Side-chain changes in a minibinder against an ECF sigma factor

The target was an RNA polymerase ECF-subfamily sigma factor from Myxococcaceae.

Target sequence: MSTAELTILLAGVREGDASARDALMAATYQELRLMALAVEPDDDGTHASLQPTALVQEAWTRLLEDGAALQDRGPFFRAAARAIRRVLVDRARARALQRSGTRHERVSLHPPDEESPASLELDVLRLEEVLVELESFQPRLARWVELRYFTGLSLAEAANALDVSQATASRDWSYVRTWLTEQLSH

Starting minibinder sequence: MTERQRTHARIFRKALEKARRYGTPEDVARLQRAYRAVRRDPDDQDAIDALLDMTLEIFLVVTLPAEARQ

All structures and outcomes described here were computed from a structural model, and none was verified by measurement.

With the mutation K18R, the starting binder was predicted to bind the target less strongly. Lys18, in the binder's first helix, had formed a salt bridge with target Asp123, whereas the arginine variant could not be placed reliably on the target. The positive charge was conserved, so the larger guanidinium group may have fitted the site less well. The starting design remained the parent, the best design so far and the basis of the next variant.

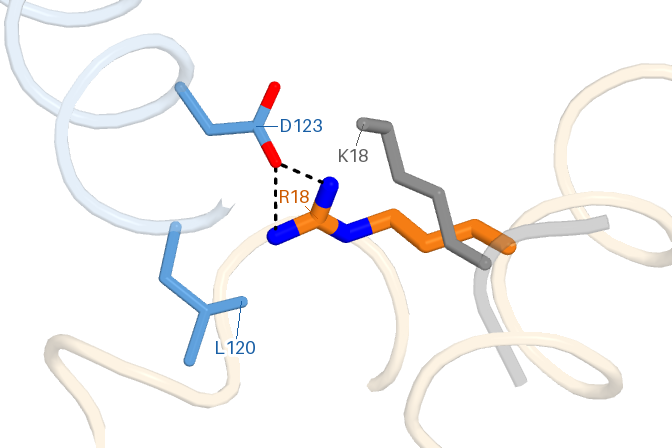
K18R beside target Leu120 and Asp123, with the old side chain in gray, the new one in orange and target residues in blue. The close-ups each come from a single predicted structure, whose polar contacts are dashed; the text follows the consensus of the predictions, so the two can differ.

Taken on its own, L56A appeared to disfavor modelled binding strongly, and it was dropped. Leu56, in the binder's third helix, had nestled against target Tyr149, Trp173, Arg177, Leu180 and Thr181. With alanine, no dependable binding pose emerged. A methyl group probably left too much of this largely hydrophobic site unfilled.

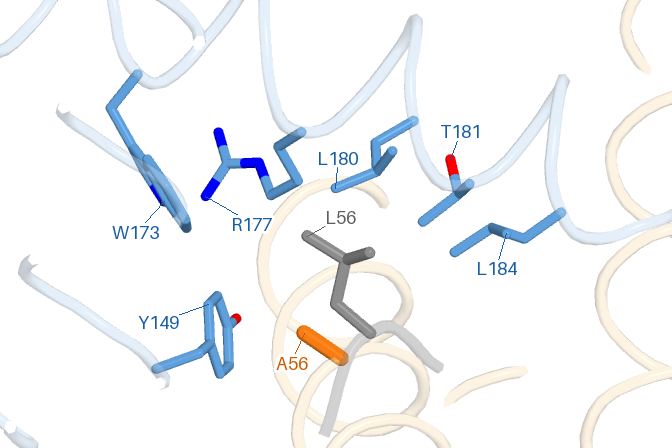
L56A overlaid on the parent's pose, among target Tyr149, Trp173, Arg177, Leu180 and Thr181.

Relative to the parent, R10N was predicted to be very detrimental to binding and was not kept. Arg10, in the binder's first helix, had hydrogen-bonded to target Ser185 and rested against target His186. The variant's position on the target was uncertain. Asparagine can also form hydrogen bonds, but it may have lacked the reach or charge needed at this end of the target chain.

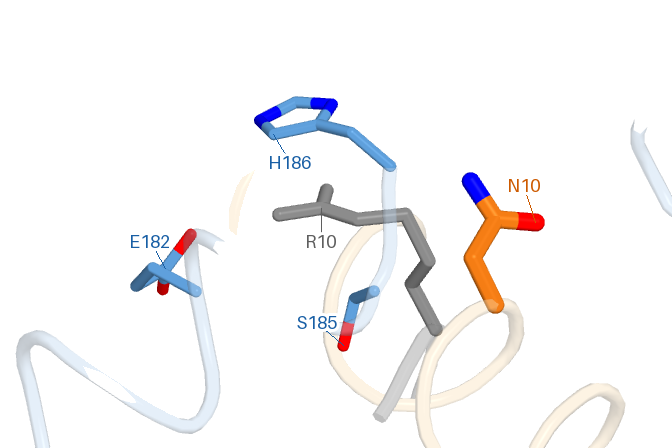
R10N near target Glu182, Ser185 and His186.

The D53T variant showed much poorer predicted binding, leaving the parent unchanged. Asp53, in the binder's third helix, had lain against target Arg177 and formed a salt bridge with it. Neutral threonine cannot supply that charge pairing, which may explain why the variant had no well-defined pose.

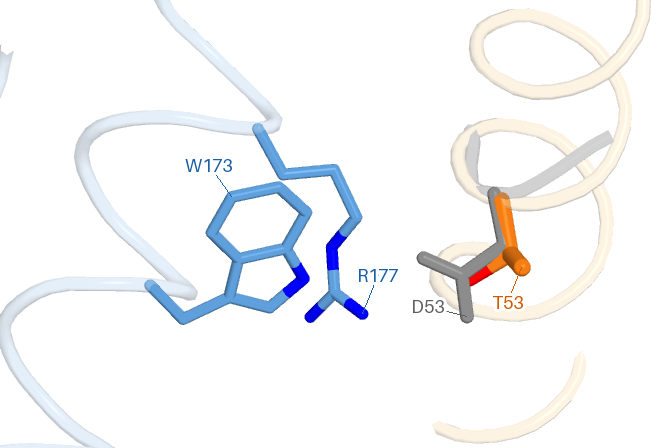
D53T overlaid on the parent's pose, with target Trp173 and Arg177.

The predicted effect of L60I was that binding got much stronger. Leu60, in the binder's third helix, had contacted target Tyr149, and isoleucine reached target Leu127 as well. Elsewhere, binder Arg21 met target Glu115, while binder Thr7 and Leu56 lost contact with target Glu182 and Trp173, respectively. Isoleucine is the same size as leucine but branches nearer the backbone, so its shape plausibly suited this hydrophobic patch better. This variant became the parent.

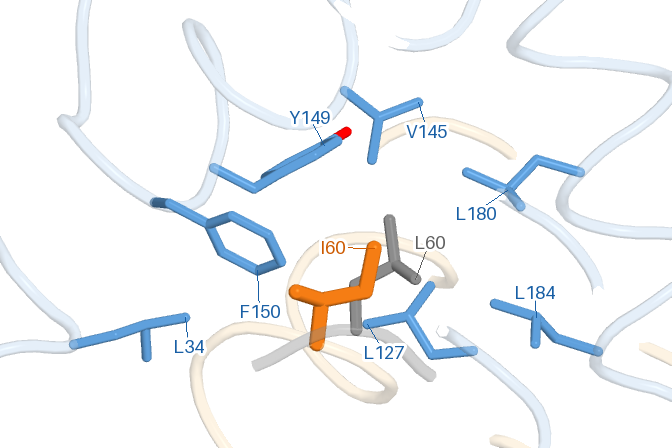
L60I among target Leu127, Tyr149, Phe150, Leu180 and Leu184.

When the new parent was mutated by T55A, it was expected to bind about as strongly. Thr55, in the binder's third helix, had rested on target Thr181, which alanine only grazed. The binder shifted, bringing its Leu56 against target Trp173 and its Phe59 against target Thr181, while its Arg21 hydrogen-bonded to target Ser119. Either the threonine contact mattered little or these gains offset its loss. The mutation was not carried forward.

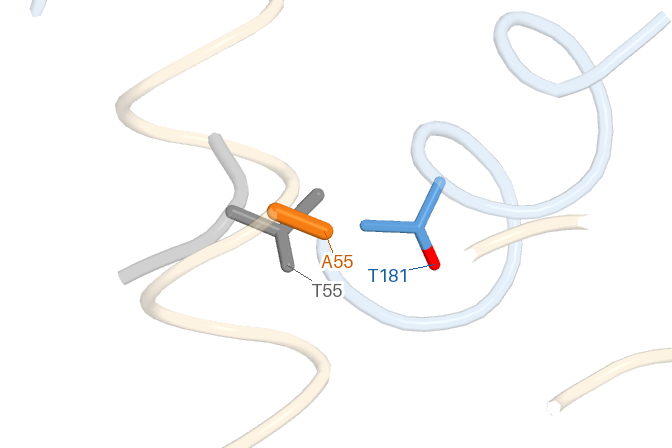
T55A beside target Thr181.

By itself, T63V appeared to disfavor computed binding and was set aside. At this position in the binder's third helix, both threonine and valine only brushed target Asp123. The pose moved: binder Arg10 gained a hydrogen bond to target His186, binder Leu56 met target Trp173, and binder Arg21 left target Glu115 and hydrogen-bonded to target Ser119. These contacts did not readily explain the decline.

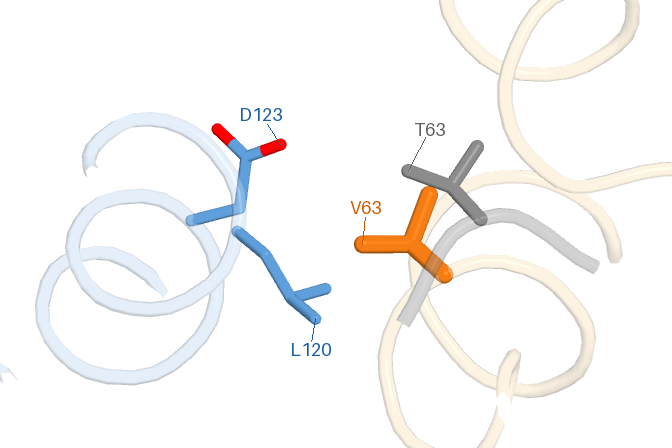
T63V near target Leu120 and Asp123.

The combination of K18R, L52F, E57V and V61K was predicted to be highly detrimental to binding relative to the parent, and none of it was retained. In the parent, binder Lys18 had paired with target Asp123. Along the binder's third helix, Leu52 had lain against target Arg177, Thr178 and Thr181, Glu57 had formed a salt bridge with target Arg33, and Val61 had lightly touched target Arg33, Leu34 and Tyr149. The variant gave no trustworthy pose. K18R had already been unfavorable alone in the starting design, but added bulk at 52, lost charge at 57 and new charge at 61 could each have contributed.

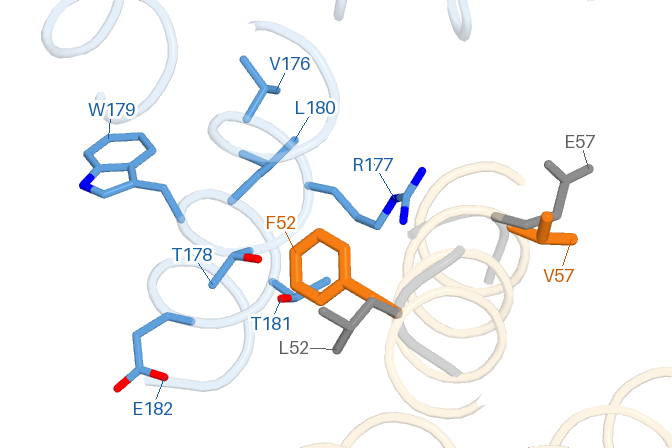
L52F and E57V overlaid on the parent's pose, with target residues Val176 through Glu182.

The L52D variant showed far poorer modelled binding and was discarded. Binder Leu52 had touched target Arg177, Thr178 and Thr181, and aspartate kept the first and last of these but lost Thr178. Despite its negative charge, it formed no salt bridge with the arginine. It was probably too short to cover this surface or to repay the cost of partly burying a carboxylate.

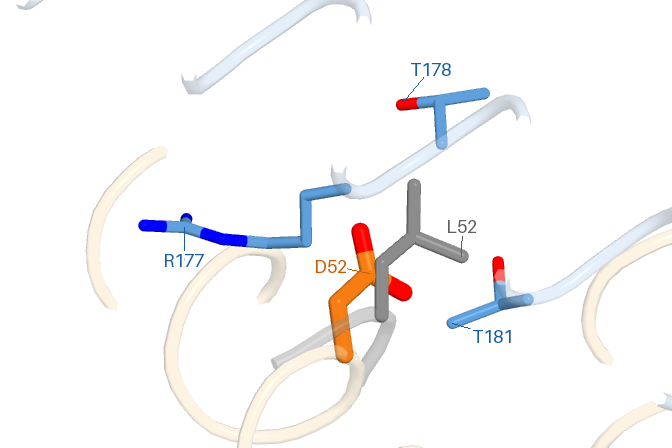
L52D beside target Arg177, Thr178 and Thr181.

The expected effect of I60V was that binding got much weaker, so isoleucine stayed. Like binder Ile60, valine contacted target Leu127 and Tyr149. The binder even gained a hydrogen bond from its Arg21 to target Ser119, and contacts from its Leu56 and Glu67 to target Trp173 and Val124, respectively. The contacts alone therefore did not account for the result. One possibility was that valine, a carbon smaller, touched the same neighbors but filled the space between them less snugly.

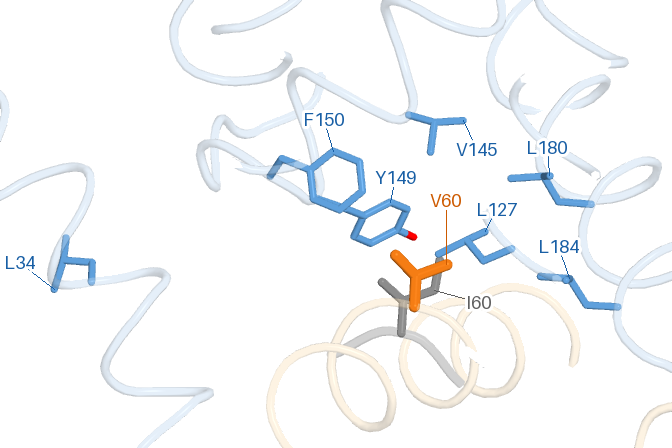
I60V among target Leu127, Tyr149, Phe150, Leu180 and Leu184.

Carrying L52H, the binder was predicted to bind about as strongly as the parent. Histidine lay against target Arg177, Thr178 and Thr181, just as leucine had. Set beside the aspartate result, this suggested that the position could accept a polar side chain that still spanned the patch. With no clear gain, the parent kept Leu52.

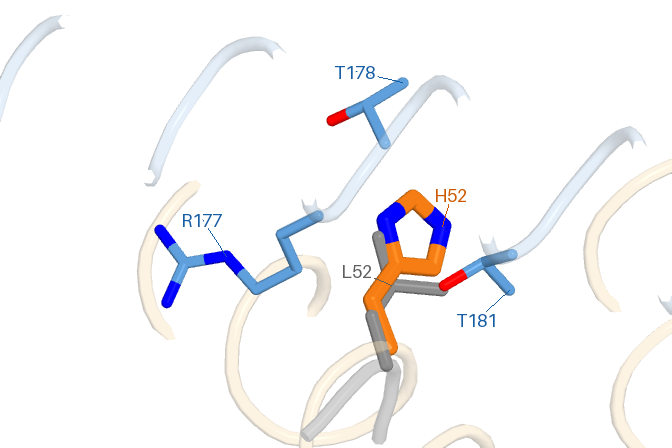
L52H beside target Arg177, Thr178 and Thr181.

Taken alone, P65N appeared to favor predicted binding. Pro65, in the binder's third helix, had contacted target Leu37, whereas asparagine had no consistent partner on the target. The binder repositioned, so that its Lys18 lay against target Asp123 and its Tyr22 hydrogen-bonded to both that aspartate and the backbone of target Leu120. Meanwhile, binder Leu56 lost contact with target Tyr149. Proline restricts the backbone and cannot donate a helical hydrogen bond, so replacing it may have let the helix settle and improved the fit elsewhere. This variant, carrying L60I and P65N, became the parent.

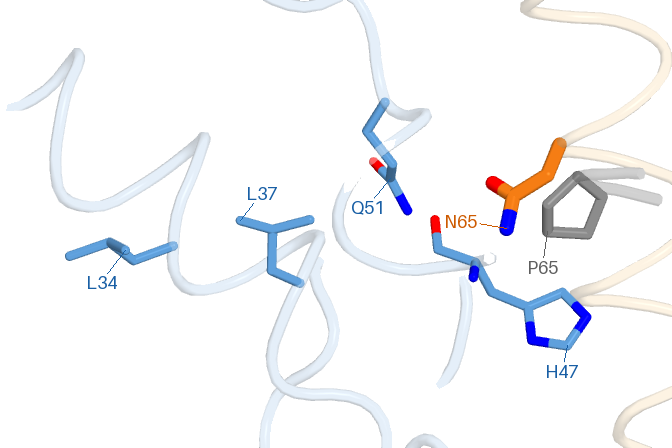
P65N near target Leu34, Leu37, His47 and Gln51.

L56Y was computed to be severely detrimental to binding compared with this parent and was not adopted. Binder Leu56 had been seated against target Arg177, Leu180 and Thr181, but the tyrosine variant found no convincing placement. Since alanine had also fared badly, the site seemed to require a close match in size, and a large ring tipped with a hydroxyl probably overfilled it.

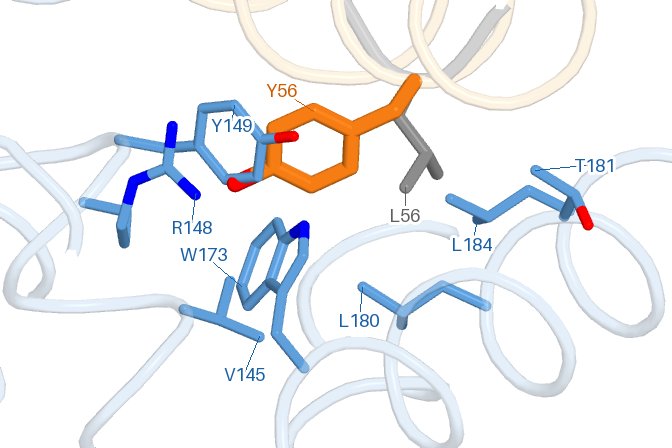
L56Y overlaid on the parent's pose, among target Tyr149, Trp173, Leu180, Thr181 and Leu184.

The variant combining R21K, L52E, M54R and F59L showed better predicted binding. In the binder's first helix, Arg21 had hydrogen-bonded to target Ser119, which lysine scarcely reached. In the third helix, Leu52 had contacted target Arg177 and Thr181 in this parent. Glutamate kept both, added a salt bridge to that arginine, and both touched and hydrogen-bonded to target Thr178. Neither methionine nor arginine at binder position 54 engaged the target consistently. Binder Phe59 had rested on target Leu184 and Ser185, and leucine retained only the former.

Elsewhere, binder Ile60 gained contact with target Leu184, the backbone of binder Gln70 hydrogen-bonded to target Arg91, and binder Thr55 drew away from target Thr181. Glutamate is one methylene longer than aspartate, which plausibly let it make the polar interactions that Asp52 had missed. No variant isolated it, however, so the gain could only be assigned to the group. All four mutations passed into the parent.

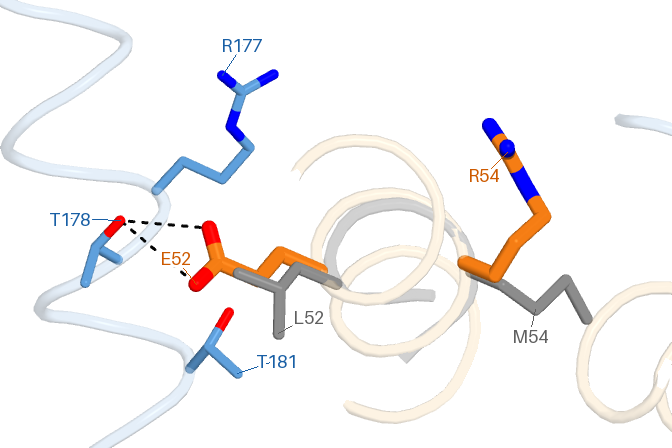
L52E and M54R with target Arg177, Thr178 and Thr181.

The modelled effect of L56S was that binding got far weaker, and the parent was retained. Binder Leu56 had contacted target Tyr149, Arg177, Leu180 and Thr181 in this parent, while the serine variant could not be positioned with confidence. Small and polar, serine presumably left the site underfilled, as alanine had, and offered little to its nonpolar walls.

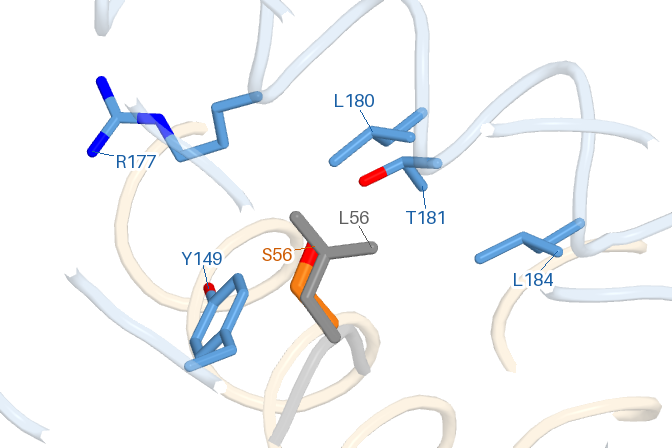
L56S overlaid on the parent's pose, among target Tyr149, Arg177, Leu180, Thr181 and Leu184.

The best design overall carried R21K, L52E, M54R, F59L, L60I and P65N. Its predicted binding was far better than that of the starting design, and its interface was modelled with confidence.

Final sequence: MTERQRTHARIFRKALEKARKYGTPEDVARLQRAYRAVRRDPDDQDAIDALEDRTLEILIVVTLNAEARQ

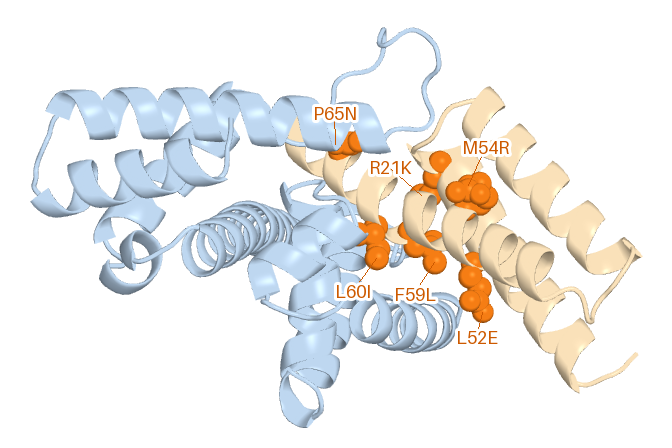
The whole final complex, with the target in pale blue, the binder in pale orange and side chains that differ from the start as orange spheres.

Taken together, the predictions favored a binder whose third helix laid closely fitting aliphatic side chains on the target surface around Leu127, Tyr149, Leu180 and Leu184. Binder position 56 preferred leucine to alanine, serine or tyrosine, and position 60 preferred isoleucine to leucine or valine. Binder Leu59, Val61 and Leu64 extended this hydrophobic face in the final model, although their separate contributions were not tested.

Around that core, the predictions favored complementary polar groups. Target Arg177 was met by binder Asp49, Glu52 and Asp53, with the most direct evidence for Asp53. Position 52 accepted leucine or histidine, and glutamate as part of a favorable combination. On the binder's first helix, the preferred residues were arginine at 10, reaching target Glu182, Ser185 and His186, and lysine at 18, sharing target Asp123 with binder Tyr22. The choices predicted to weaken binding, and so best avoided, were changing the size or shape of the preferred residues at 56 and 60, or using asparagine at 10, arginine at 18, aspartate at 52, threonine at 53, valine at 63 or proline rather than asparagine at 65.